Designing a small helical binder for profilin

The starting design is an 81-residue helical minibinder that lays its first two helices against profilin, an actin-binding protein, here from a jawed vertebrate. All the structures and effects on binding described here are computed, and none has been measured.

Profilin sequence: MAGWNAYIDNLMADGTCQDAAIVGYKDSPSVWAAVPGKTFVNITPAEVAVLVGKDRSSFFVNGLTLGGQKCSVIRDSLLQDGEFTMDLRTKSTGGAPTFNITVTMTAKTLVLLMGKEGVHGGMINKKCYEMASHLRRSQY

Starting binder sequence: MLTEREEFVREVIEAGFEFQEEIRAEIREILRSGLSRREKRRRLRRALRLVGGMEGLARAYPQKGEPYRRFYRRIERLLAQ

Modelled complex:
Amino acid sequence: MAGWNAYIDNLMADGTCQDAAIVGYKDSPSVWAAVPGKTFVNITPAEVAVLVGKDRSSFFVNGLTLGGQKCSVIRDSLLQDGEFTMDLRTKSTGGAPTFNITVTMTAKTLVLLMGKEGVHGGMINKKCYEMASHLRRSQY
Amino acid sequence: MLTEREEFVREVIEAGFEFQEEIRAEIREILRSGLSRREKRRRLRRALRLVGGMEGLARAYPQKGEPYRRFYRRIERLLAQ
Repeated sequence: MAGWNAYIDNLMADGTCQDAAIVGYKDSPSVWAAVPGKTFVNITPAEVAVLVGKDRSSFFVNGLTLGGQKCSVIRDSLLQDGEFTMDLRTKSTGGAPTFNITVTMTAKTLVLLMGKEGVHGGMINKKCYEMASHLRRSQY
Repeated sequence: MLTEREEFVREVIEAGFEFQEEIRAEIREILRSGLSRREKRRRLRRALRLVGGMEGLARAYPQKGEPYRRFYRRIERLLAQ
């Protein structure tokens, strides 16, 4: 029960991120753990289907949503063996700040991480990649 | 002036080159670091893998992309030694 929340706490510990989630993507997708009251807690099965779907091109043109938050896709290697990362940025309306997001895939989960304002996408990618690598070593 | 789709594509391109600059800066930090040769090489290989997935952007915008491609080729040659 509390085990998955410990991973969220780990991801959030250094203060660089504002949101994090671990999402099961197989069979009946669901959020296993997320920062409460933020964006990723509201991720839907339809949104998960877009992330893990075979169509890897439409979201570059149309964008996608995560918990209802509109995002642009910057880079996609989510289904690529040995990499398993996807980088996104939230879309801004009315001059609001944008935030960098990385999505990673493990054997059973997606790990999502959103940086605070001004936190570079490369750092978010590295943090997310390292957590996913840990989970894969633990068979997850 | 620009359509919503054209503005979206422009944002994706800009974000892509910003990511390229972040990775170039990371590579420079790795090279300057006190990390072991083995650890530097591991991190450099991963960094090159990330930017390899963005090669289409550099080909579509060759003036903006060419300095990055030249830089990454230098790193590849370093790793081949």

On the binder's first helix, Phe8 rests near profilin's Val61 and Ser72, while Ala15 and Phe19 cover profilin's Ile74. The binder's Glu18 forms a salt bridge with the target's Arg89, and its Glu22 hydrogen-bonds to the target's His120 and the backbone of Gly121 and Gly122. On the second helix, Arg46 and Arg49 pair with profilin's Glu83, and Leu50 and Met54 lie against profilin's Arg75. Each candidate is made from the best design so far, the incumbent, and compared with it.

Is a candidate with tyrosine in place of Leu50 better, worse or tied? It is predicted to be far worse. The binder's leucine sits against profilin's Arg75 and Asn125, and with tyrosine the binder has no dependable placement on the target. The large, rigid ring may simply not fit that space.

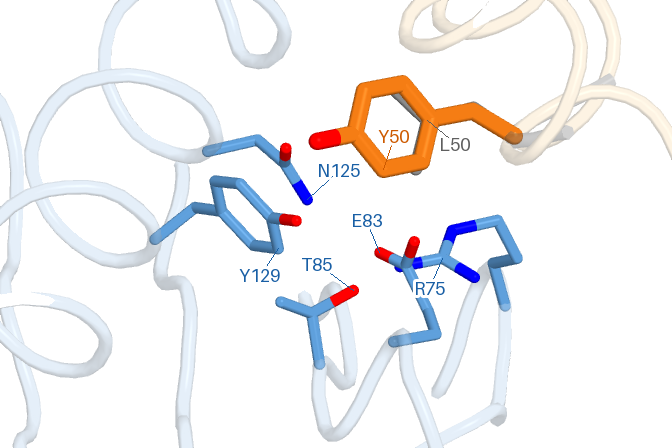
Tyrosine in place of Leu50, overlaid on the earlier pose near profilin's Arg75, Glu83 and Asn125, with the old side chain gray, the new one orange and target residues blue. Dashes in these pictures mark polar contacts in a single prediction; the discussion ignores those that don't recur across predictions.

How would binding shift with tyrosine in place of Phe19, lysine in place of Glu21 and tyrosine in place of Met54? It would likely weaken. Phe19 touches profilin's Ile74, Asp87 and Gly121, Met54 touches its Arg75, and Glu21 has no regular partner. The candidate's position on profilin is uncertain, and the blame cannot be assigned to any one change.

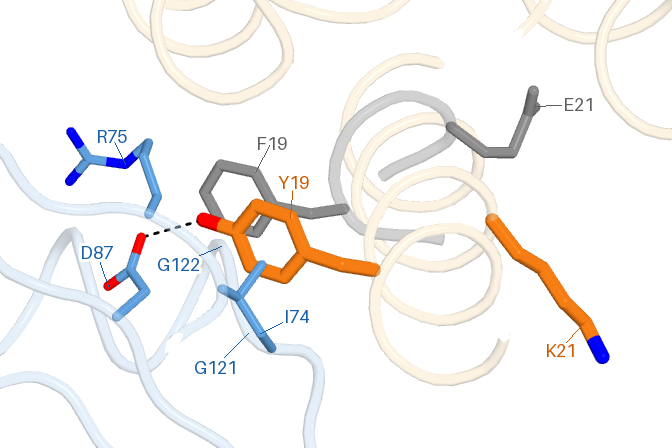
Tyrosine in place of Phe19 and lysine in place of Glu21, with profilin's Ile74, Asp87 and Gly121.

Can lysine in place of Glu22 out-bind the incumbent? No, it is predicted to fall far short, with no settled binding arrangement. The glutamate hydrogen-bonds to profilin's His120 and to the backbone at Gly121 and Gly122. A carboxylate can accept hydrogen bonds from backbone NH groups, whereas lysine can only donate, which probably explains the loss.

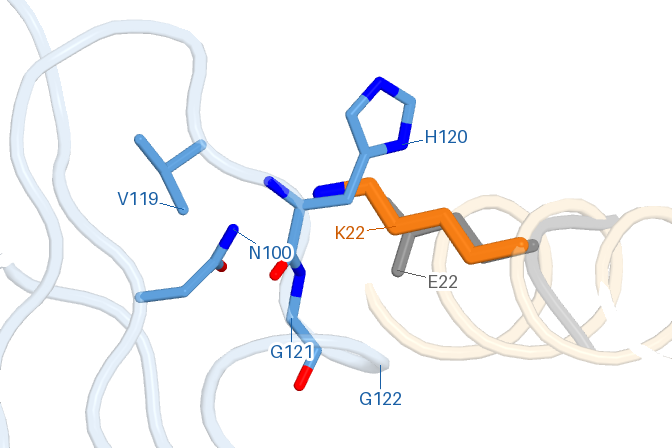
Lysine in place of Glu22, overlaid on the earlier pose beside profilin's His120, Gly121 and Gly122.

What is the expected effect of valine in place of Ala15, tyrosine in place of Phe19 and proline in place of Met54? They are expected to diminish binding greatly. Ala15 fits against profilin's Ile74 and Arg89, and the other two positions adjoin it on the target surface, around Ile74 and Arg75. The candidate finds no reliable fit. Valine might crowd the interface and proline might distort the second helix, but neither is tested alone.

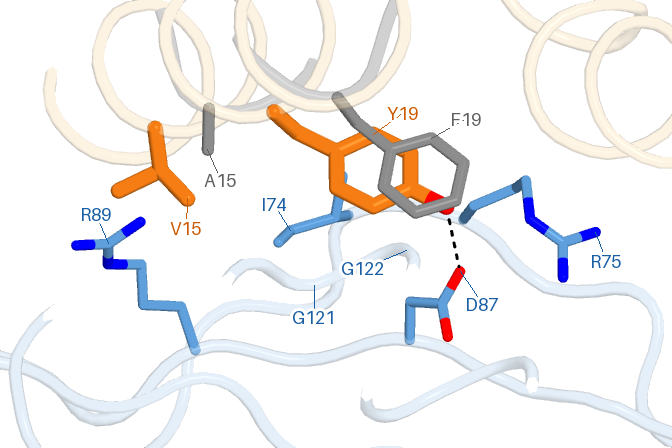
Tyrosine in place of Phe19 and valine in place of Ala15, near profilin's Ile74, Asp87 and Arg89.

Does methionine in place of Gly16 send binding up, down or nowhere? Up, and by a large predicted margin. The first-helix glycine only grazes profilin's Ile74, while methionine reaches both Ile74 and Phe60. It plausibly fills a hydrophobic gap, and it also favors a helix more than glycine does. Elsewhere, the binder's Glu22 gains a salt bridge to the target's Arg89 and its Glu26 engages His120 and Gly122, although Phe8 leaves profilin's Ser72 and Met54 leaves Arg75. This candidate becomes the incumbent.

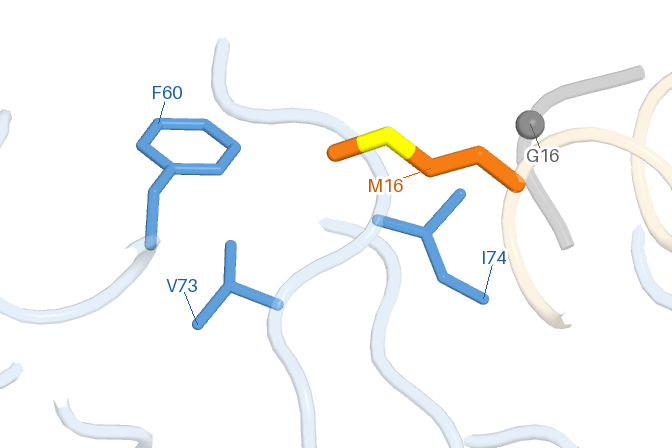
Methionine in place of Gly16, with profilin's Phe60, Val73 and Ile74.

Is methionine in place of Leu50 positive, negative or neutral for affinity? Strongly negative, most likely. Both side chains touch profilin's Asn125, so the local contacts offer little explanation. Farther away, the binder's Phe8 regains the target's Ser72, but Glu26 loses its hold on His120 and Gly122.

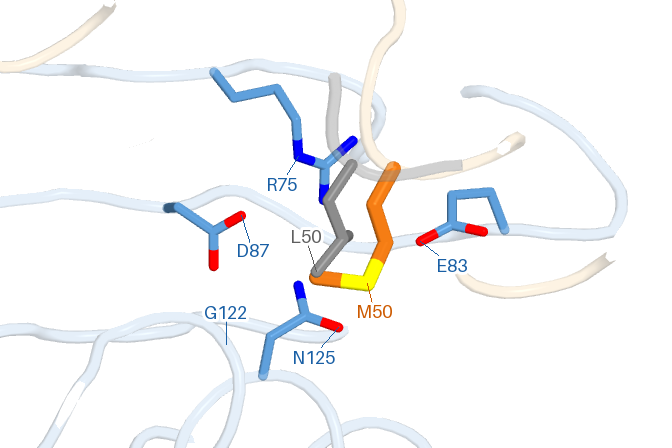
Methionine in place of Leu50, near profilin's Arg75, Gly122 and Asn125.

With valine in place of Met16, arginine in place of Glu22 and arginine in place of Leu50, is the candidate better, worse or tied? Far worse, by prediction, and it cannot be placed with any certainty. The changes remove the methionine that reaches profilin's Phe60, the glutamate that links to Arg89, Asn100, His120 and Gly121, and the leucine against Asn125. The new positive charges may be repelled by the target's Arg89 and Arg75, though the separate effects are unknown.

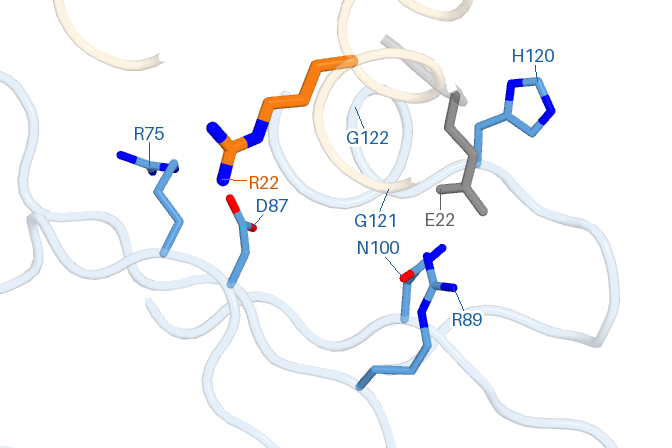
Arginine in place of Glu22, overlaid on the earlier pose near profilin's Arg89, Asn100 and His120.

How would binding shift with valine in place of Leu50? It would probably stay about the same, so leucine remains. Valine touches profilin's Arg75 instead of Asn125. The binder's Phe8, Ala15 and Arg49 pick up contacts with the target's Ser72, Arg89 and Tyr129, respectively, while Glu26 lets go of His120 and the Gly122 backbone. Since methionine at position 50 also costs those Glu26 contacts, their loss alone is unlikely to explain its result. This position seems to prefer a compact, branched hydrophobic side chain.

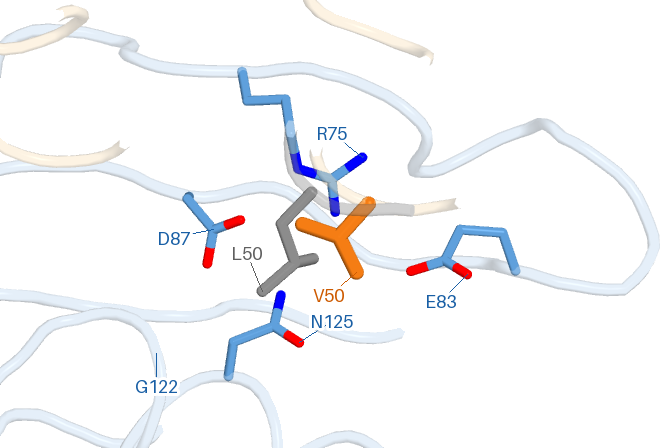
Valine in place of Leu50, near profilin's Arg75, Gly122 and Asn125.

Can arginine in place of Glu18 out-bind the incumbent? No, its predicted binding is much weaker, and no convincing complex emerges. The binder's glutamate forms a salt bridge with profilin's Arg89. Reversing the charge probably turns that attraction into repulsion.

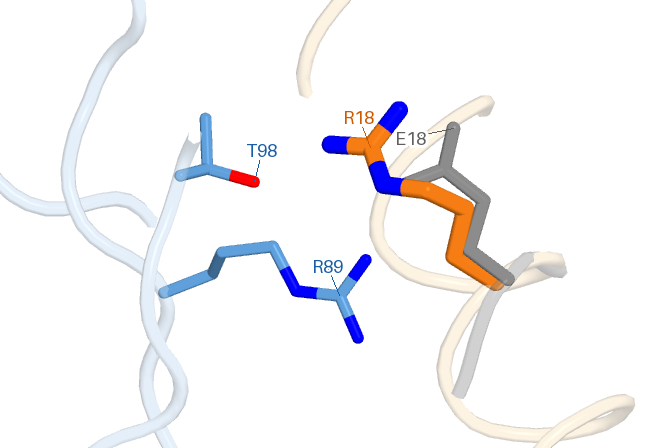
Arginine in place of Glu18, overlaid on the earlier pose by profilin's Arg89 and Thr98.

What should we expect from leucine in place of Glu26? It is expected to diminish binding. The glutamate lies against profilin's His120 and Gly122 and hydrogen-bonds to the Gly122 backbone. Leucine cannot make that bond and only brushes Gly122, and the return of the binder's Phe8 to the target's Ser72 apparently does not compensate. This edge of the site seems to suit a polar side chain.

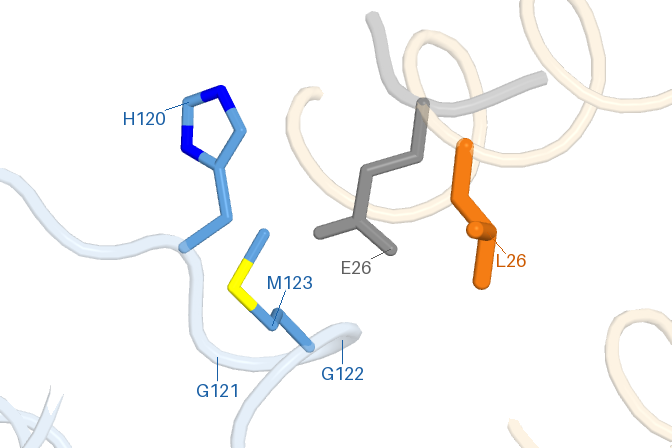
Leucine in place of Glu26, beside profilin's His120, Gly121 and Gly122.

Does binding go up, go down or stay flat with leucine in place of Val12, tyrosine in place of Phe19 and phenylalanine in place of Lys64? It is predicted to go up. Leucine keeps valine's light contact with profilin's Phe60, Ser72 and Val73 and extends it to Ile74. Tyrosine touches Ile74, Asp87 and Gly121 just as phenylalanine does, and position 64, on the third helix, makes no lasting contact before or after.

The binder also shifts on the target. Its Arg5 gains a hydrogen bond to profilin's Val61 backbone, Phe8 trades profilin's Asn62 for Ser72, and Ala15 meets Arg89, while Met16 draws back from Phe60 and Ile74. No single change can take the credit, and all three pass into the new incumbent. Tyr19 also appears in two weaker candidates, which shows how hard it is to judge one change within a group.

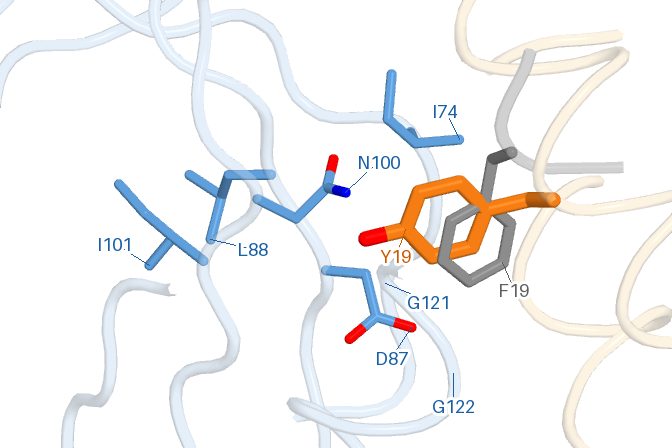
Tyrosine in place of Phe19, with profilin's Ile74, Asp87, Gly121 and Gly122.

Is glycine in place of Met16 positive, negative or neutral for affinity? Very negative, most likely, and the binder's position becomes uncertain. The methionine now only skims profilin's Ile74, so direct contact hardly accounts for so large a drop. It may instead steady the first helix or support neighboring binder side chains.

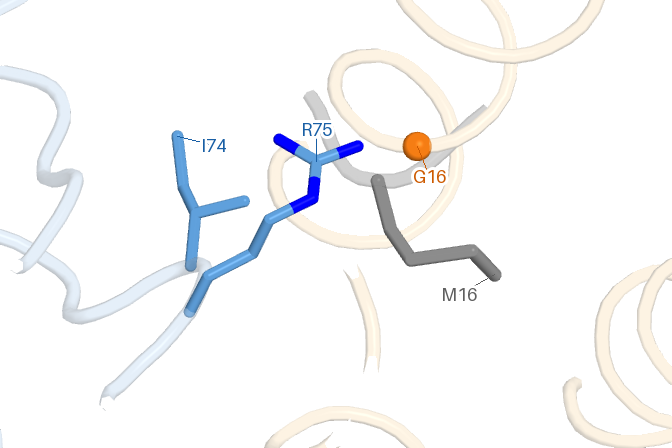
Glycine in place of Met16, near profilin's Ile74 and Arg75.

Does lysine in place of Arg70 come out better, worse or tied? It is predicted to be roughly tied. Neither side chain at this third-helix position makes steady contact with profilin, and the positive charge is preserved, so little effect is understandable. The incumbent keeps arginine.

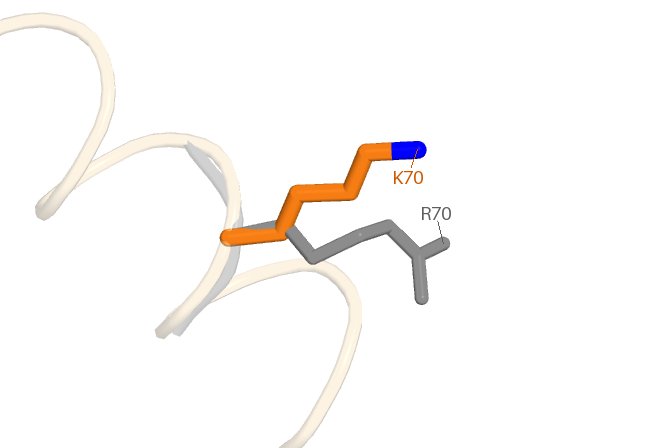
Lysine in place of Arg70, with no profilin residue close enough to be drawn.

How would binding shift with tyrosine in place of Arg49? It would likely weaken. The binder's arginine forms a salt bridge with profilin's Glu83, whereas tyrosine makes only glancing contact with Ser77, Gln80 and Glu83. The uncharged ring seems to offer too little in return for the lost charge pair.

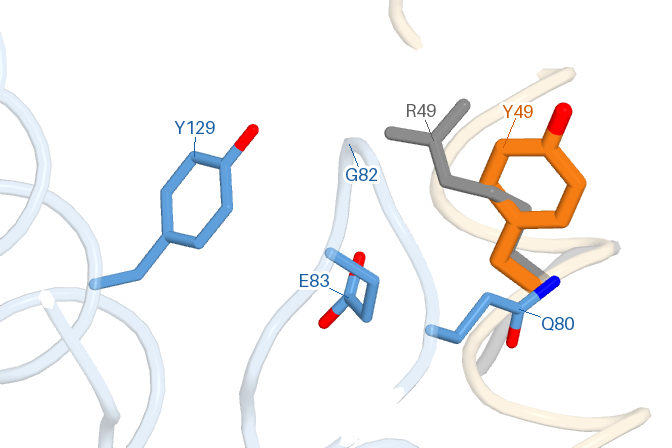
Tyrosine in place of Arg49, near profilin's Gln80, Glu83 and Tyr129.

Can aspartate in place of Gly53 out-bind the incumbent? No, it is predicted to trail badly, with no well-defined placement. The binder's glycine comes close enough to profilin's Asp76 for their backbones to hydrogen-bond. A side chain may obstruct that approach, and a negative one could also be repelled by Asp76.

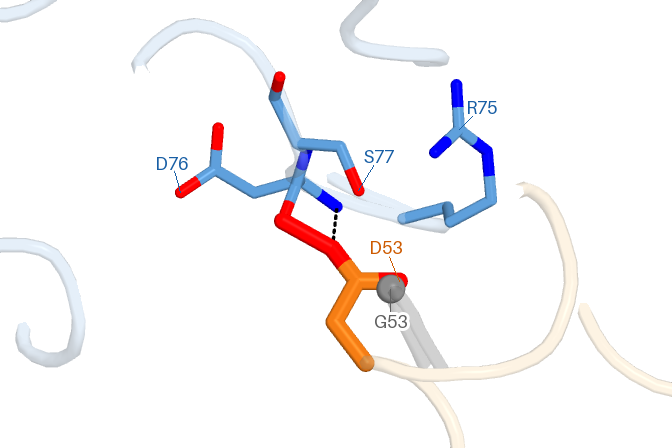
Aspartate in place of Gly53, beside profilin's Arg75, Asp76 and Ser77.

What is the expected effect of phenylalanine in place of Met54? It is expected to enhance binding. Methionine touches profilin's Arg75, while phenylalanine covers both Arg75 and Ile74, so the broad nonpolar ring probably fits this surface more fully. The binder's Leu12 also settles against the target's Ser72, and Tyr19 gains a hydrogen bond to Asp87 and contact with Gly122. Ala15 loses contact with profilin's Arg89, and Leu50 stops resting against Arg75. This candidate takes over as the incumbent.

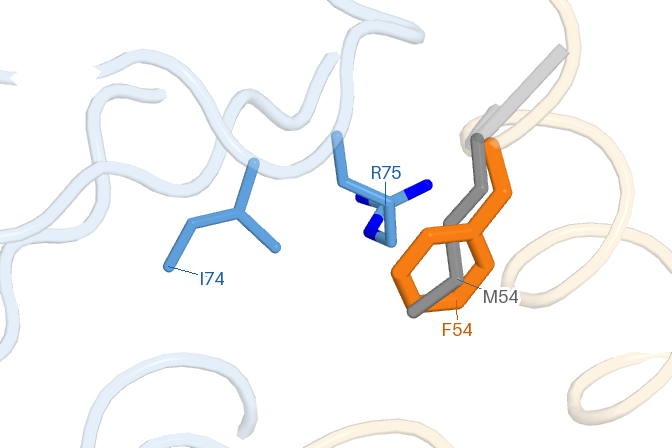
Phenylalanine in place of Met54, with profilin's Ile74 and Arg75.

Does glutamate in place of Leu50 move binding up, down or not at all? Sharply down, the prediction says, leaving no trustworthy complex. The binder's leucine now hydrogen-bonds to profilin's Arg75 through its backbone, which glutamate could do too, so that contact does not explain the result. Although the arginine might seem an inviting partner, the target's Glu83 is also near, and partly burying a charge there may be costly.

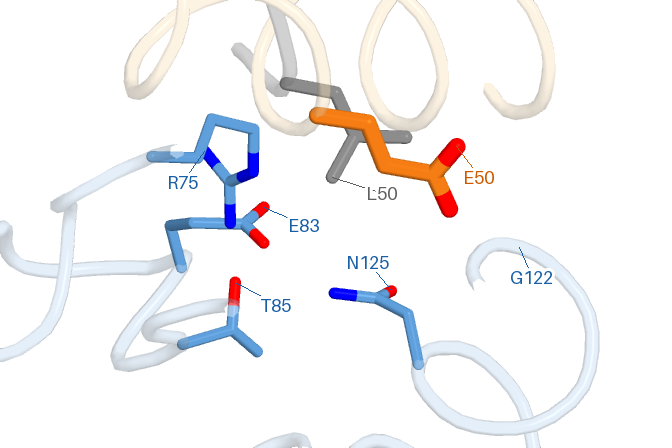
Glutamate in place of Leu50, overlaid on the earlier pose near profilin's Arg75, Glu83 and Asn125.

The best design overall is the candidate that introduces Phe54, which also carries Leu12, Met16, Tyr19 and Phe64. It is predicted to bind far better than the starting design, and its interface is modelled with confidence.

Final binder sequence: MLTEREEFVRELIEAMFEYQEEIRAEIREILRSGLSRREKRRRLRRALRLVGGFEGLARAYPQFGEPYRRFYRRIERLLAQ

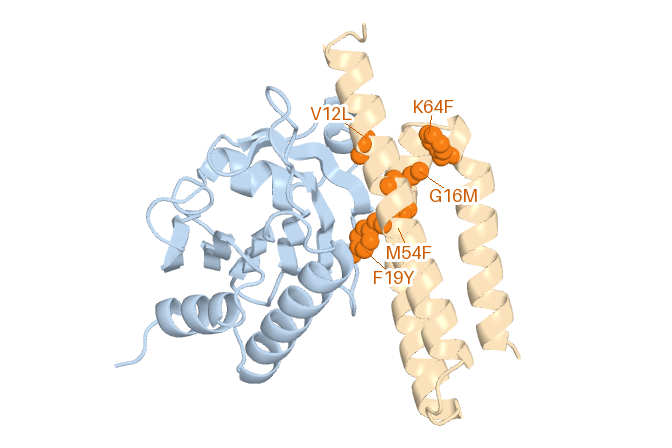
The whole final complex, with profilin pale blue, the binder pale orange and the side chains that differ from the start as orange spheres.

For this target, the predictions favor a hydrophobic center around profilin's Ile74, covered by the binder's Leu12, Ala15, Phe54 and Leu57, with Phe8 extending the contact toward profilin's Val61. They favor methionine over glycine at binder position 16, even when it has little direct contact. Tyr19 supplies a ring and a hydrogen bond to the target's Asp87, though its own contribution is not isolated.

Around that center, the predictions favor acidic binder residues at 18, facing profilin's Arg89, and at 22 and, less firmly, 26, near profilin's His120 to Gly122. They favor arginine at 49, which joins Arg46 opposite the target's Glu83, along with leucine or valine at 50 and glycine at 53. The changes to avoid are charge reversals at 18 or 22, loss of the charged side chains at 26 or 49, long, aromatic or charged residues at 50, and aspartate at 53, where the two backbones meet.